The target is a ubiquitin-like domain-containing protein from Nosematidae: MGDNSKINDQEKITLKIQDQDGSTLEFKVKKNVTFRKILKTFADNVHKNPNELRLTFNGKVLGLDETPDLRNMEDGDELEVFALQVGGSYIKYFFYLFFMIDFFHKTR

The starting binder was a nanobody, numbered sequentially along its chain: QVQLQESGGGLVQAGGSLRLSCAASGGTLGTYSMGWFRQAPGKEREFVAASDPDGDITYYADSVRGRFTISRDNAKNTVYLEMNSLKPEDTAVYYCAAVLGEPSSMSAPSSYDFWGQGTQVTVSS

The two are predicted to dock like this:
Amino acid sequence: MGDNSKINDQEKITLKIQDQDGSTLEFKVKKNVTFRKILKTFADNVHKNPNELRLTFNGKVLGLDETPDLRNMEDGDELEVFALQVGGSYIKYFFYLFFMIDFFHKTR
Amino acid sequence: QVQLQESGGGLVQAGGSLRLSCAASGGTLGTYSMGWFRQAPGKEREFVAASDPDGDITYYADSVRGRFTISRDNAKNTVYLEMNSLKPEDTAVYYCAAVLGEPSSMSAPSSYDFWGQGTQVTVSS
């Protein structure tokens, strides 16, 4: 009864990662590695701050603590990187100003 | 200070295979990112392949993707470059490089602090 053959080293898949600037990189990653590490590796190689970026797959944002295994990714899958929009904070600031101006006019 | 020595270079016919080794001393490779670079006569040194310290992520130049494989054996303190389907344009001196932890860019030579002396690979048609 044979049992202890060497484990085949087929555990990595190739992910194609493209950002909005047209950079496309291909990494071979273990299927249990986090998207946080994958995103950091991509961001470092294109000289961007990973904290300002998000990874998406099929239009859905990937959780940074998730893995390719969890998402059932396959060899050759394509991911996209989008800049994290800080405009939410900026829009919130404008929204407060707009609300205060509107409130002020109504009470007068 | 880690010291690196490449070996396994030589003359091989096109379509052939060759495995390069990079032995390290004076440091433990399991904490280093490792890269392979090459330089052909009259050309600048170019990126070939890189691996993070754990081997979780590997990255390859487009020109070698699918033909070359970087691997490591941390027990032997050695990193390898397995080269298959060799072409004459793969002819170059191949260099092993290391940096502690993770480089700012896996493909940039300036991200690596330690370098070997190189081993010649010549692919004849």

Nothing was tested at the bench; all structures and effects on binding are a model's predictions.

## Variant 1: S105N

The binder's S105, in CDR3, only grazed target N45 and H47. Replacing it with asparagine reduced predicted binding. The longer amide also brushed target D44 but formed no firm interaction, so the contacts do not explain the drop. The starting design remained the reference.

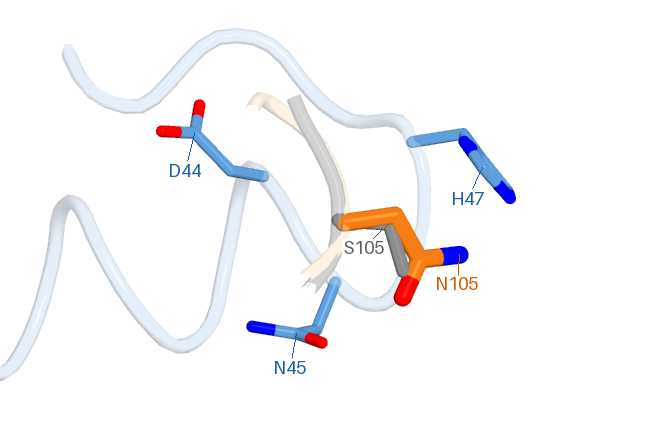
S105N beside target D44, N45 and H47, with the old side chain gray, the new one orange and target residues blue. Each close-up shows one of several predicted models, with close polar atoms joined by dashes; the text goes by what most predictions agree on, which may be fewer bonds.

## Variant 2: M106F

M106, in CDR3, lay against N45 on the target's helix and hydrogen-bonded to it through the backbone. With phenylalanine there, computed binding went up, and this became the reference. F106 kept those contacts and also reached target F27 and T41, suggesting that the ring filled a nonpolar space between strand and helix better than flexible methionine.

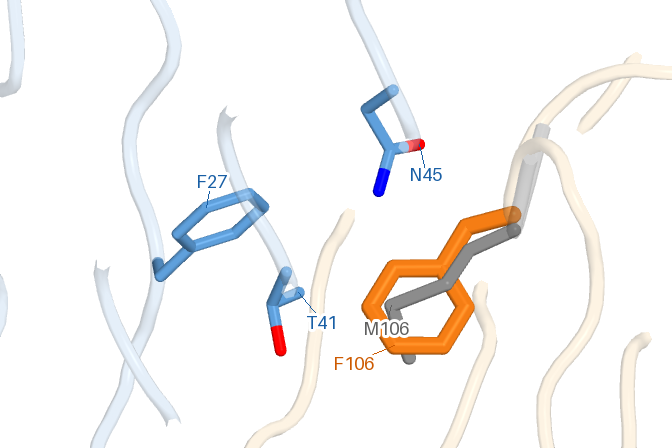
M106F with target F27, T41 and N45.

## Variant 3: S104G and S105T

Both CDR3 serines sat loosely near target N45 and H47, with S104 also near D44. Changing them to glycine and threonine ranked higher, and both changes were carried forward. The contacts stayed faint: G104 skimmed target D44 and N45, and T105 skimmed those and H47. A flexible glycine beside a branched threonine may have suited the loop's shape, but neither can be credited alone.

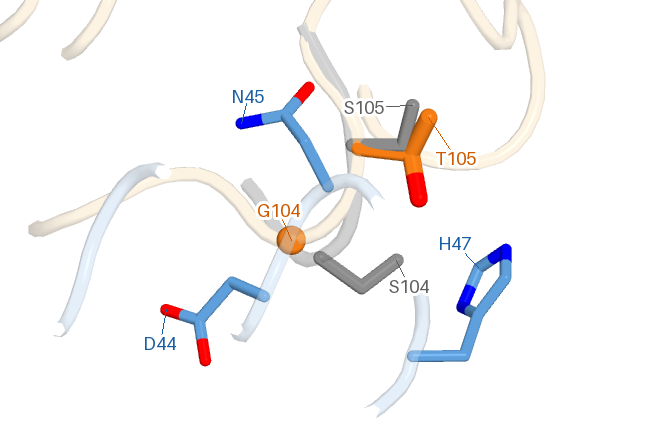
S104G and S105T near target D44, N45 and H47.

## Variant 4: D56Q

In CDR2, D56 formed salt bridges with target K30 and K37, rested on V33 and paired its backbone with that of K30. Glutamine here was predicted to destabilize the complex and was dropped. It preserved the backbone pairing and V33 contact and hydrogen-bonded to K37, but a neutral amide was probably a poor substitute for a carboxylate between lysines.

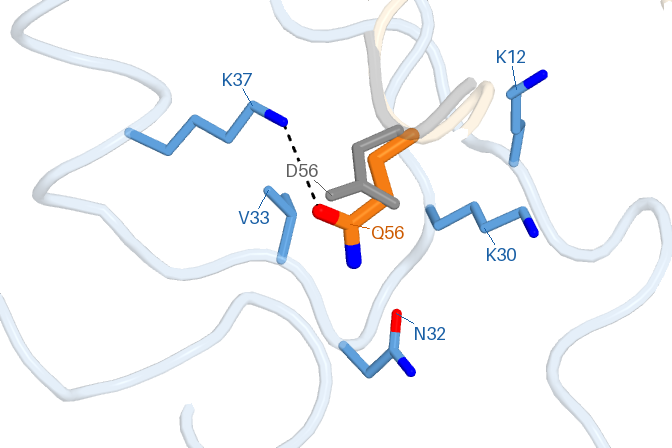
D56Q among target K12, K30, V33 and K37.

## Variant 5: Y59A and T105S

The CDR2 residue Y59 lay across the target strand at L25, E26 and F27, while T105 lightly touched target D44, N45 and H47. The double change was far less likely to bind, by the model. S105 made the same light contacts, whereas A59 reached only F27. Losing the ring's coverage seems the likelier cause, though the changes were not separated.

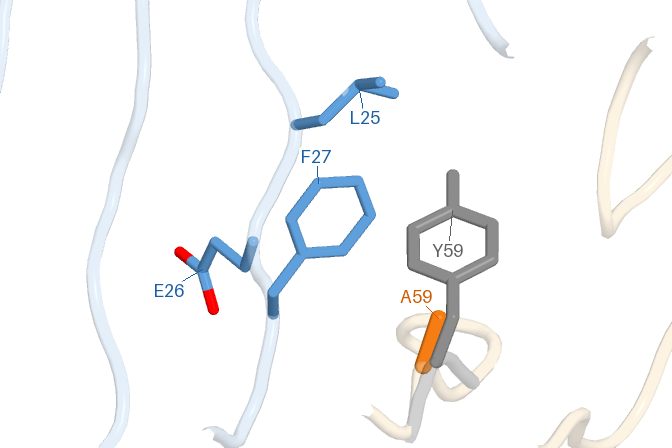
Y59A over target L25, E26 and F27.

## Variant 6: Y59R

Here Y59 alone, with its contacts to target L25, E26 and F27, gave way to arginine. Computed binding fell sharply. R59 still lay on L25 and F27 but lost E26, forming no salt bridge despite their opposite charges. This patch appears to prefer a flat aromatic face to a long charged chain.

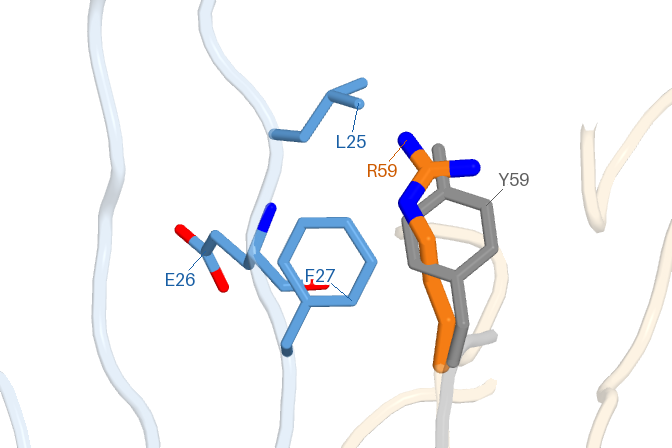
Y59R beside target L25, E26 and F27.

## Variant 7: P103N

P103, in CDR3, made only glancing contact with target D44. Asparagine left predicted binding essentially unchanged, and the reference kept proline. N103 gained a hydrogen bond to target K40, but such a bond competes with water, and any benefit may have been offset by losing proline's rigidity.

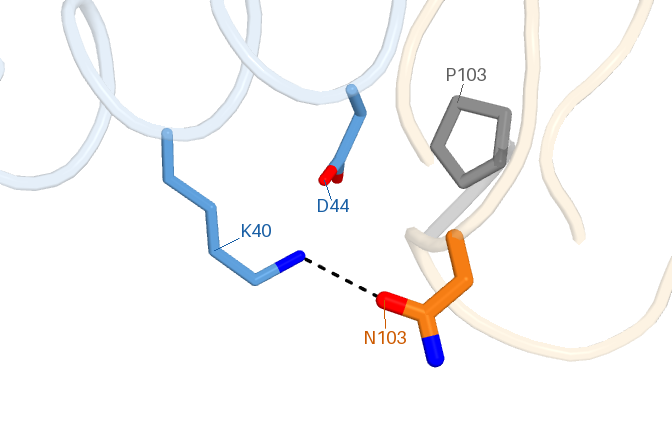
P103N near target K40 and D44.

## Variant 8: G104N and T105H

In the reference, G104 and T105 both brushed target D44 and N45, and T105 also brushed H47. Asparagine and histidine in their places ranked much lower. N104 settled against H47, while H105 retained just a slight contact with N45. The larger side chains may have displaced the loop from the helix end, though either could be responsible.

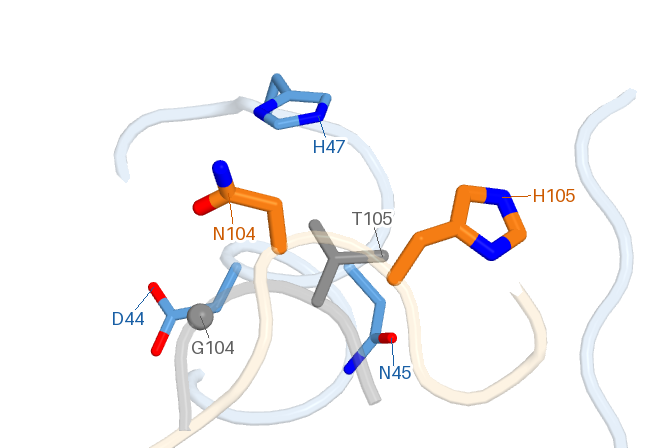
G104N and T105H with target D44, N45 and H47.

## Variant 9: G104S and F106T

G104 sat lightly by target D44 and N45, and F106 was seated on F27 and T41 with a backbone hydrogen bond to N45. Serine and threonine in these positions greatly reduced predicted binding.

S104 pressed on D44, but T106 scarcely reached N45 and lost the other contacts. Binder T105 gained a backbone hydrogen bond to N45, and binder D52 gained packing against target K37. Meanwhile binder D54 lost its salt bridge to K37, and Y59 slipped off target E26. Removing the large hydrophobic side chain plausibly unsettled the interface, although the serine may have contributed.

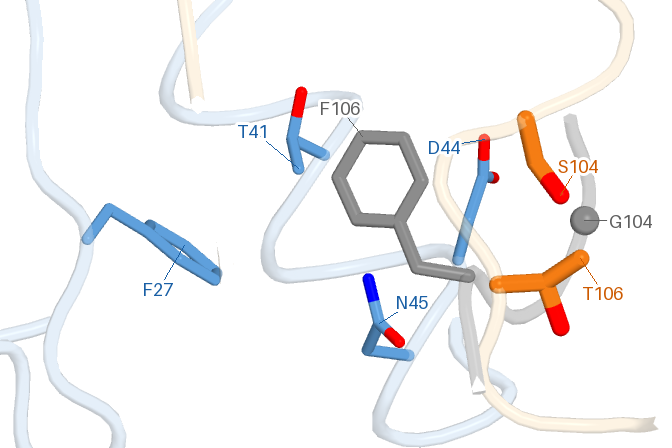
G104S and F106T with target F27, T41, D44 and N45.

## Variant 10: I57W

I57, in CDR2, nestled between the target's strand (F27, V29) and helix (K37, I38, T41). Tryptophan made the binder much less likely to bind, by the model. No reliable bound arrangement emerged, so its contacts cannot be described. The indole was presumably too big for this pocket.

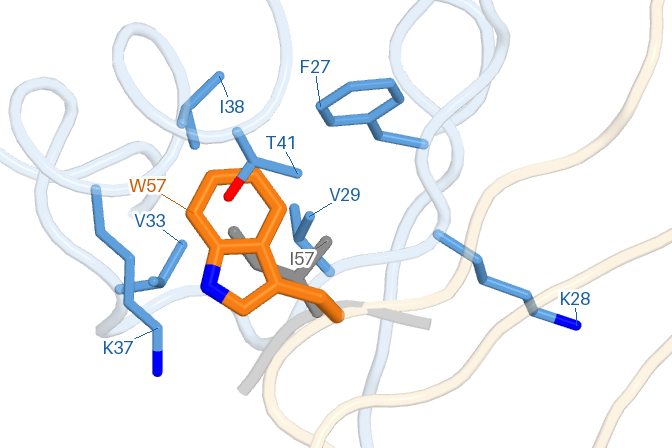
I57W with target F27, V29, K37, I38 and T41.

## Variant 11: E102G

E102, in CDR3, formed a salt bridge with target K40 but also lay close to the negatively charged D44. Glycine improved predicted binding and joined the reference. G102 had no persistent target contact. Relief of repulsion from D44 may have outweighed the lost salt bridge, or the added flexibility may have helped the loop settle.

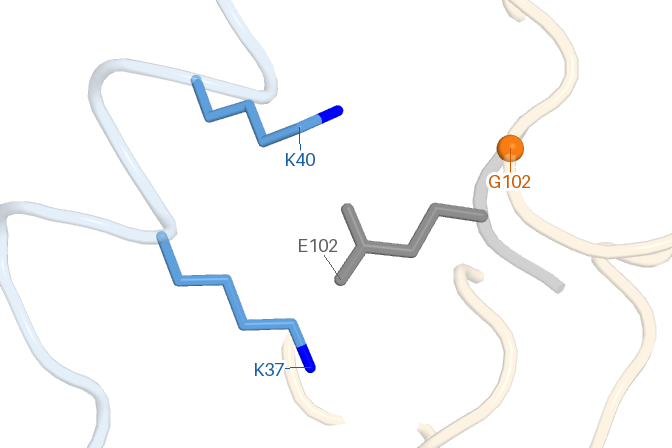
E102G near target K37 and K40.

## Variant 12: G101D

The neighboring G101 had no lasting contact with the target. With aspartate, the variant ranked about level with the reference and was not retained. D101 made no lasting contact either, so its charge was probably too far away to matter.

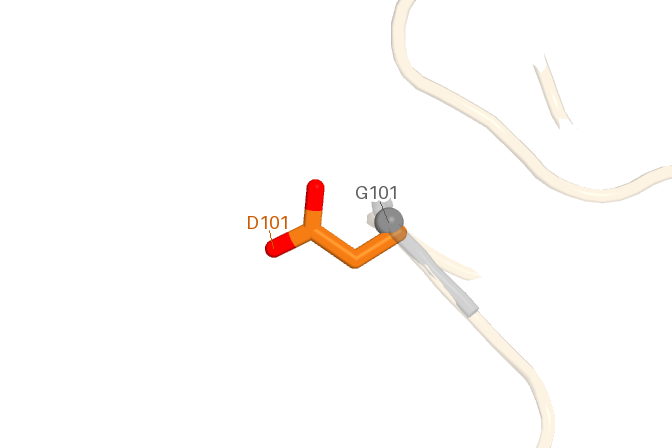
G101D, with no target residue close enough to be drawn.

## Variant 13: D56N and T58G

D56 bridged target K30 and K37 and touched V33, while the backbones of D56 and T58 paired with target K30 and K28, respectively. The combined changes were predicted to destabilize the complex severely. Backbone pairing and the V33 contact survived, but the salt bridges vanished. As with D56Q, charge loss probably hurt, and glycine may also have loosened the paired strand.

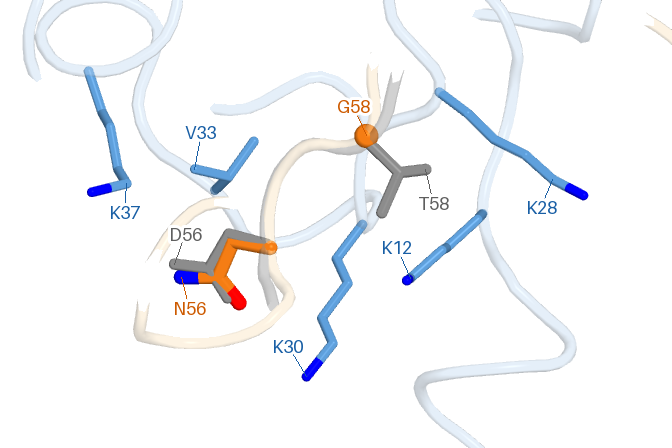
D56N and T58G with target K28, K30, V33 and K37.

## Variant 14: F106I

F106 contacted target F27, T41 and N45, with a backbone hydrogen bond to N45. Computed binding held roughly steady with isoleucine, and phenylalanine stayed. I106 kept the F27 and N45 interactions but not T41, and binder G104 lost a backbone hydrogen bond to N45 present in this reference. Hydrophobic contact with F27, which methionine and threonine lacked, seems more important than aromaticity.

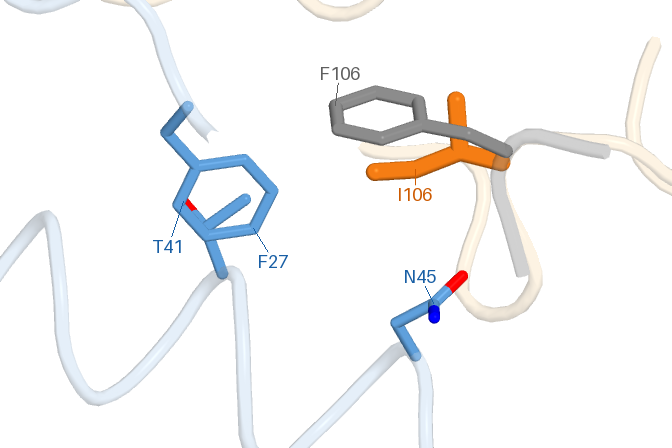
F106I with target F27, T41 and N45.

## Variant 15: I57Y

Tyrosine replaced I57 in the pocket lined by target F27, V29, K37, I38 and T41. The variant ranked far lower. The model could not place this binder with confidence; as with tryptophan, a rigid ring probably did not fit, and the hydroxyl may have been costly to bury.

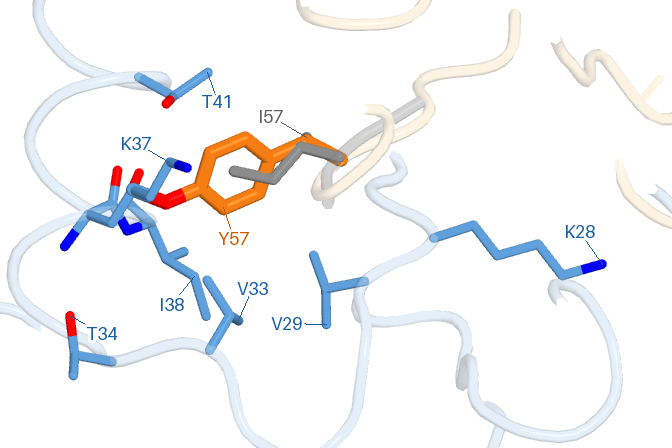
I57Y with target V29, K37, I38 and T41.

## Variant 16: I57V and T105R

I57 spanned the target's strand and helix, and in this reference T105 hydrogen-bonded to target H47 and the backbone of N45. With valine and arginine, computed binding went down. V57 still touched F27 and V29 but no longer reached the helix, and R105 merely grazed D44, N45 and H47. Binder T58 gained a hydrogen bond to the target's K28 backbone. An underfilled pocket, the lost threonine bonds, or both could explain the decline.

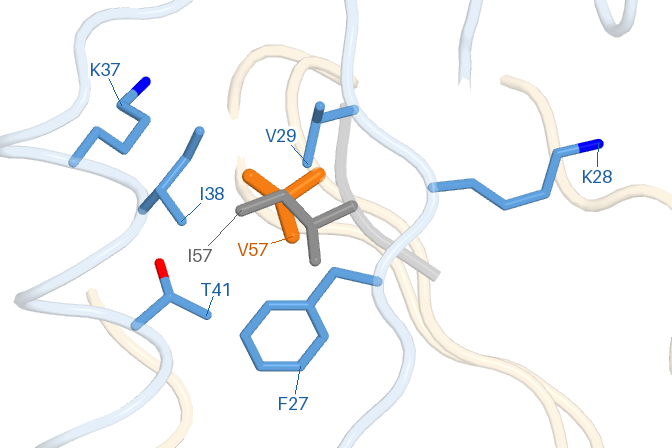
I57V with target F27, V29, K37, I38 and T41.

## Variant 17: D54Y and I57L

In CDR2, D54 formed a salt bridge with target K37, beside the pocket holding I57. Tyrosine and leucine together cut predicted binding drastically, and no dependable pose was found. Tyrosine removed a charge partner for K37, and leucine branches differently from isoleucine despite its equal size. Either might have disrupted the fit.

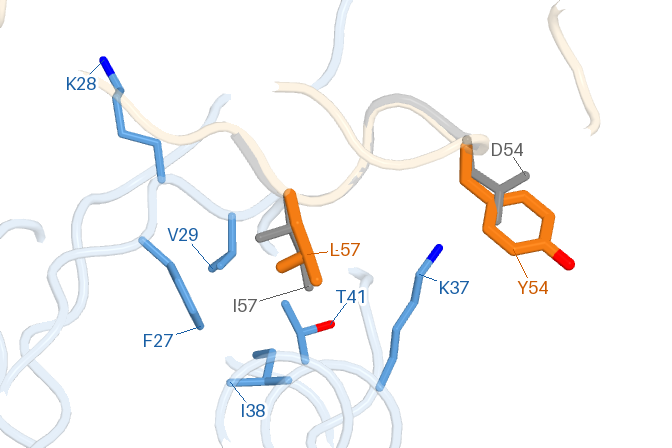
D54Y and I57L, laid onto the reference pose, with target F27, V29, K37, I38 and T41.

## Variant 18: G55L

G55, in CDR2, hydrogen-bonded through its backbone to target K12. The leucine variant was far less likely to bind, by the model, and its position on the target was uncertain. Glycine may permit a backbone turn that leucine resists, or there may be no room for a side chain.

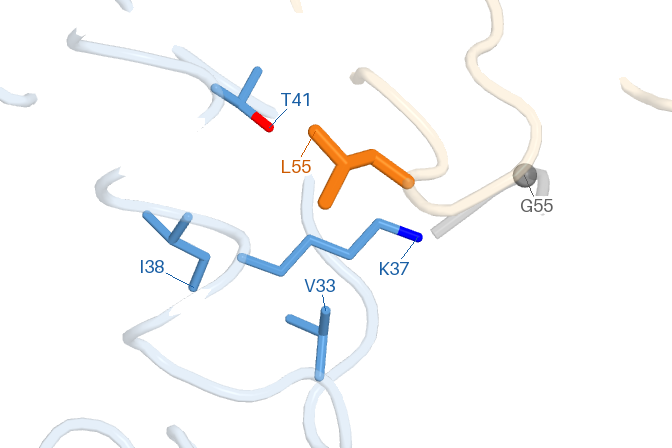
G55L, laid onto the reference pose, with target V33, K37, I38 and T41.

## The final design

The best design was variant 11, carrying E102G, S104G, S105T and M106F, all in CDR3. It ranked far higher than the start and had a confidently predicted interface.

Its sequence was: QVQLQESGGGLVQAGGSLRLSCAASGGTLGTYSMGWFRQAPGKEREFVAASDPDGDITYYADSVRGRFTISRDNAKNTVYLEMNSLKPEDTAVYYCAAVLGGPGTFSAPSSYDFWGQGTQVTVSS

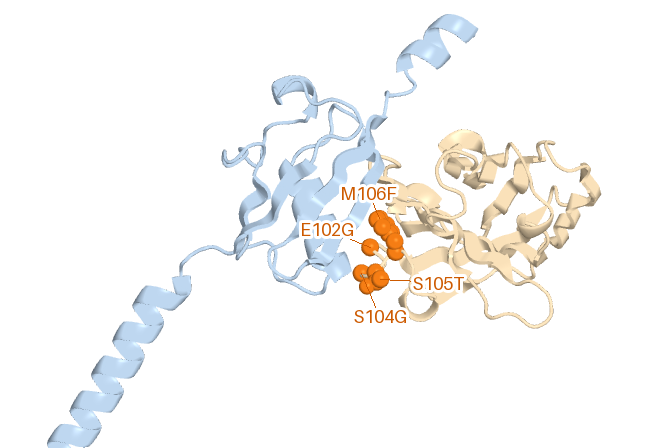
The final complex, with the target pale blue, the binder pale orange and the changed side chains as orange spheres.

## What this target wants

The predictions favor a CDR2 that pairs its backbone with target K28 and K30 and fits isoleucine at binder position 57 between strand and helix. Around it, they favor glycine at 55, tyrosine at 59 over target L25 to F27, and aspartates at 52, 54 and 56 facing target K37, with D56 also reaching K30. Framework Y60 on target K28 and R65 paired with target E26 extend this surface, though they and D52 were never varied.

In CDR3, the predictions favor phenylalanine or isoleucine at 106 to reach target F27, glycine at 102, and the G104 and T105 pair, which in the final model hydrogen-bonded to target N45, with T105 also bonding to H47. Positions 101 and 103 tolerated the changes tried.

The predictions argue against aromatic rings at 57, leucine at 55, neutralizing D56, giving up the ring at 59, glutamate at 102 near target D44, and larger polar side chains at 104 and 105.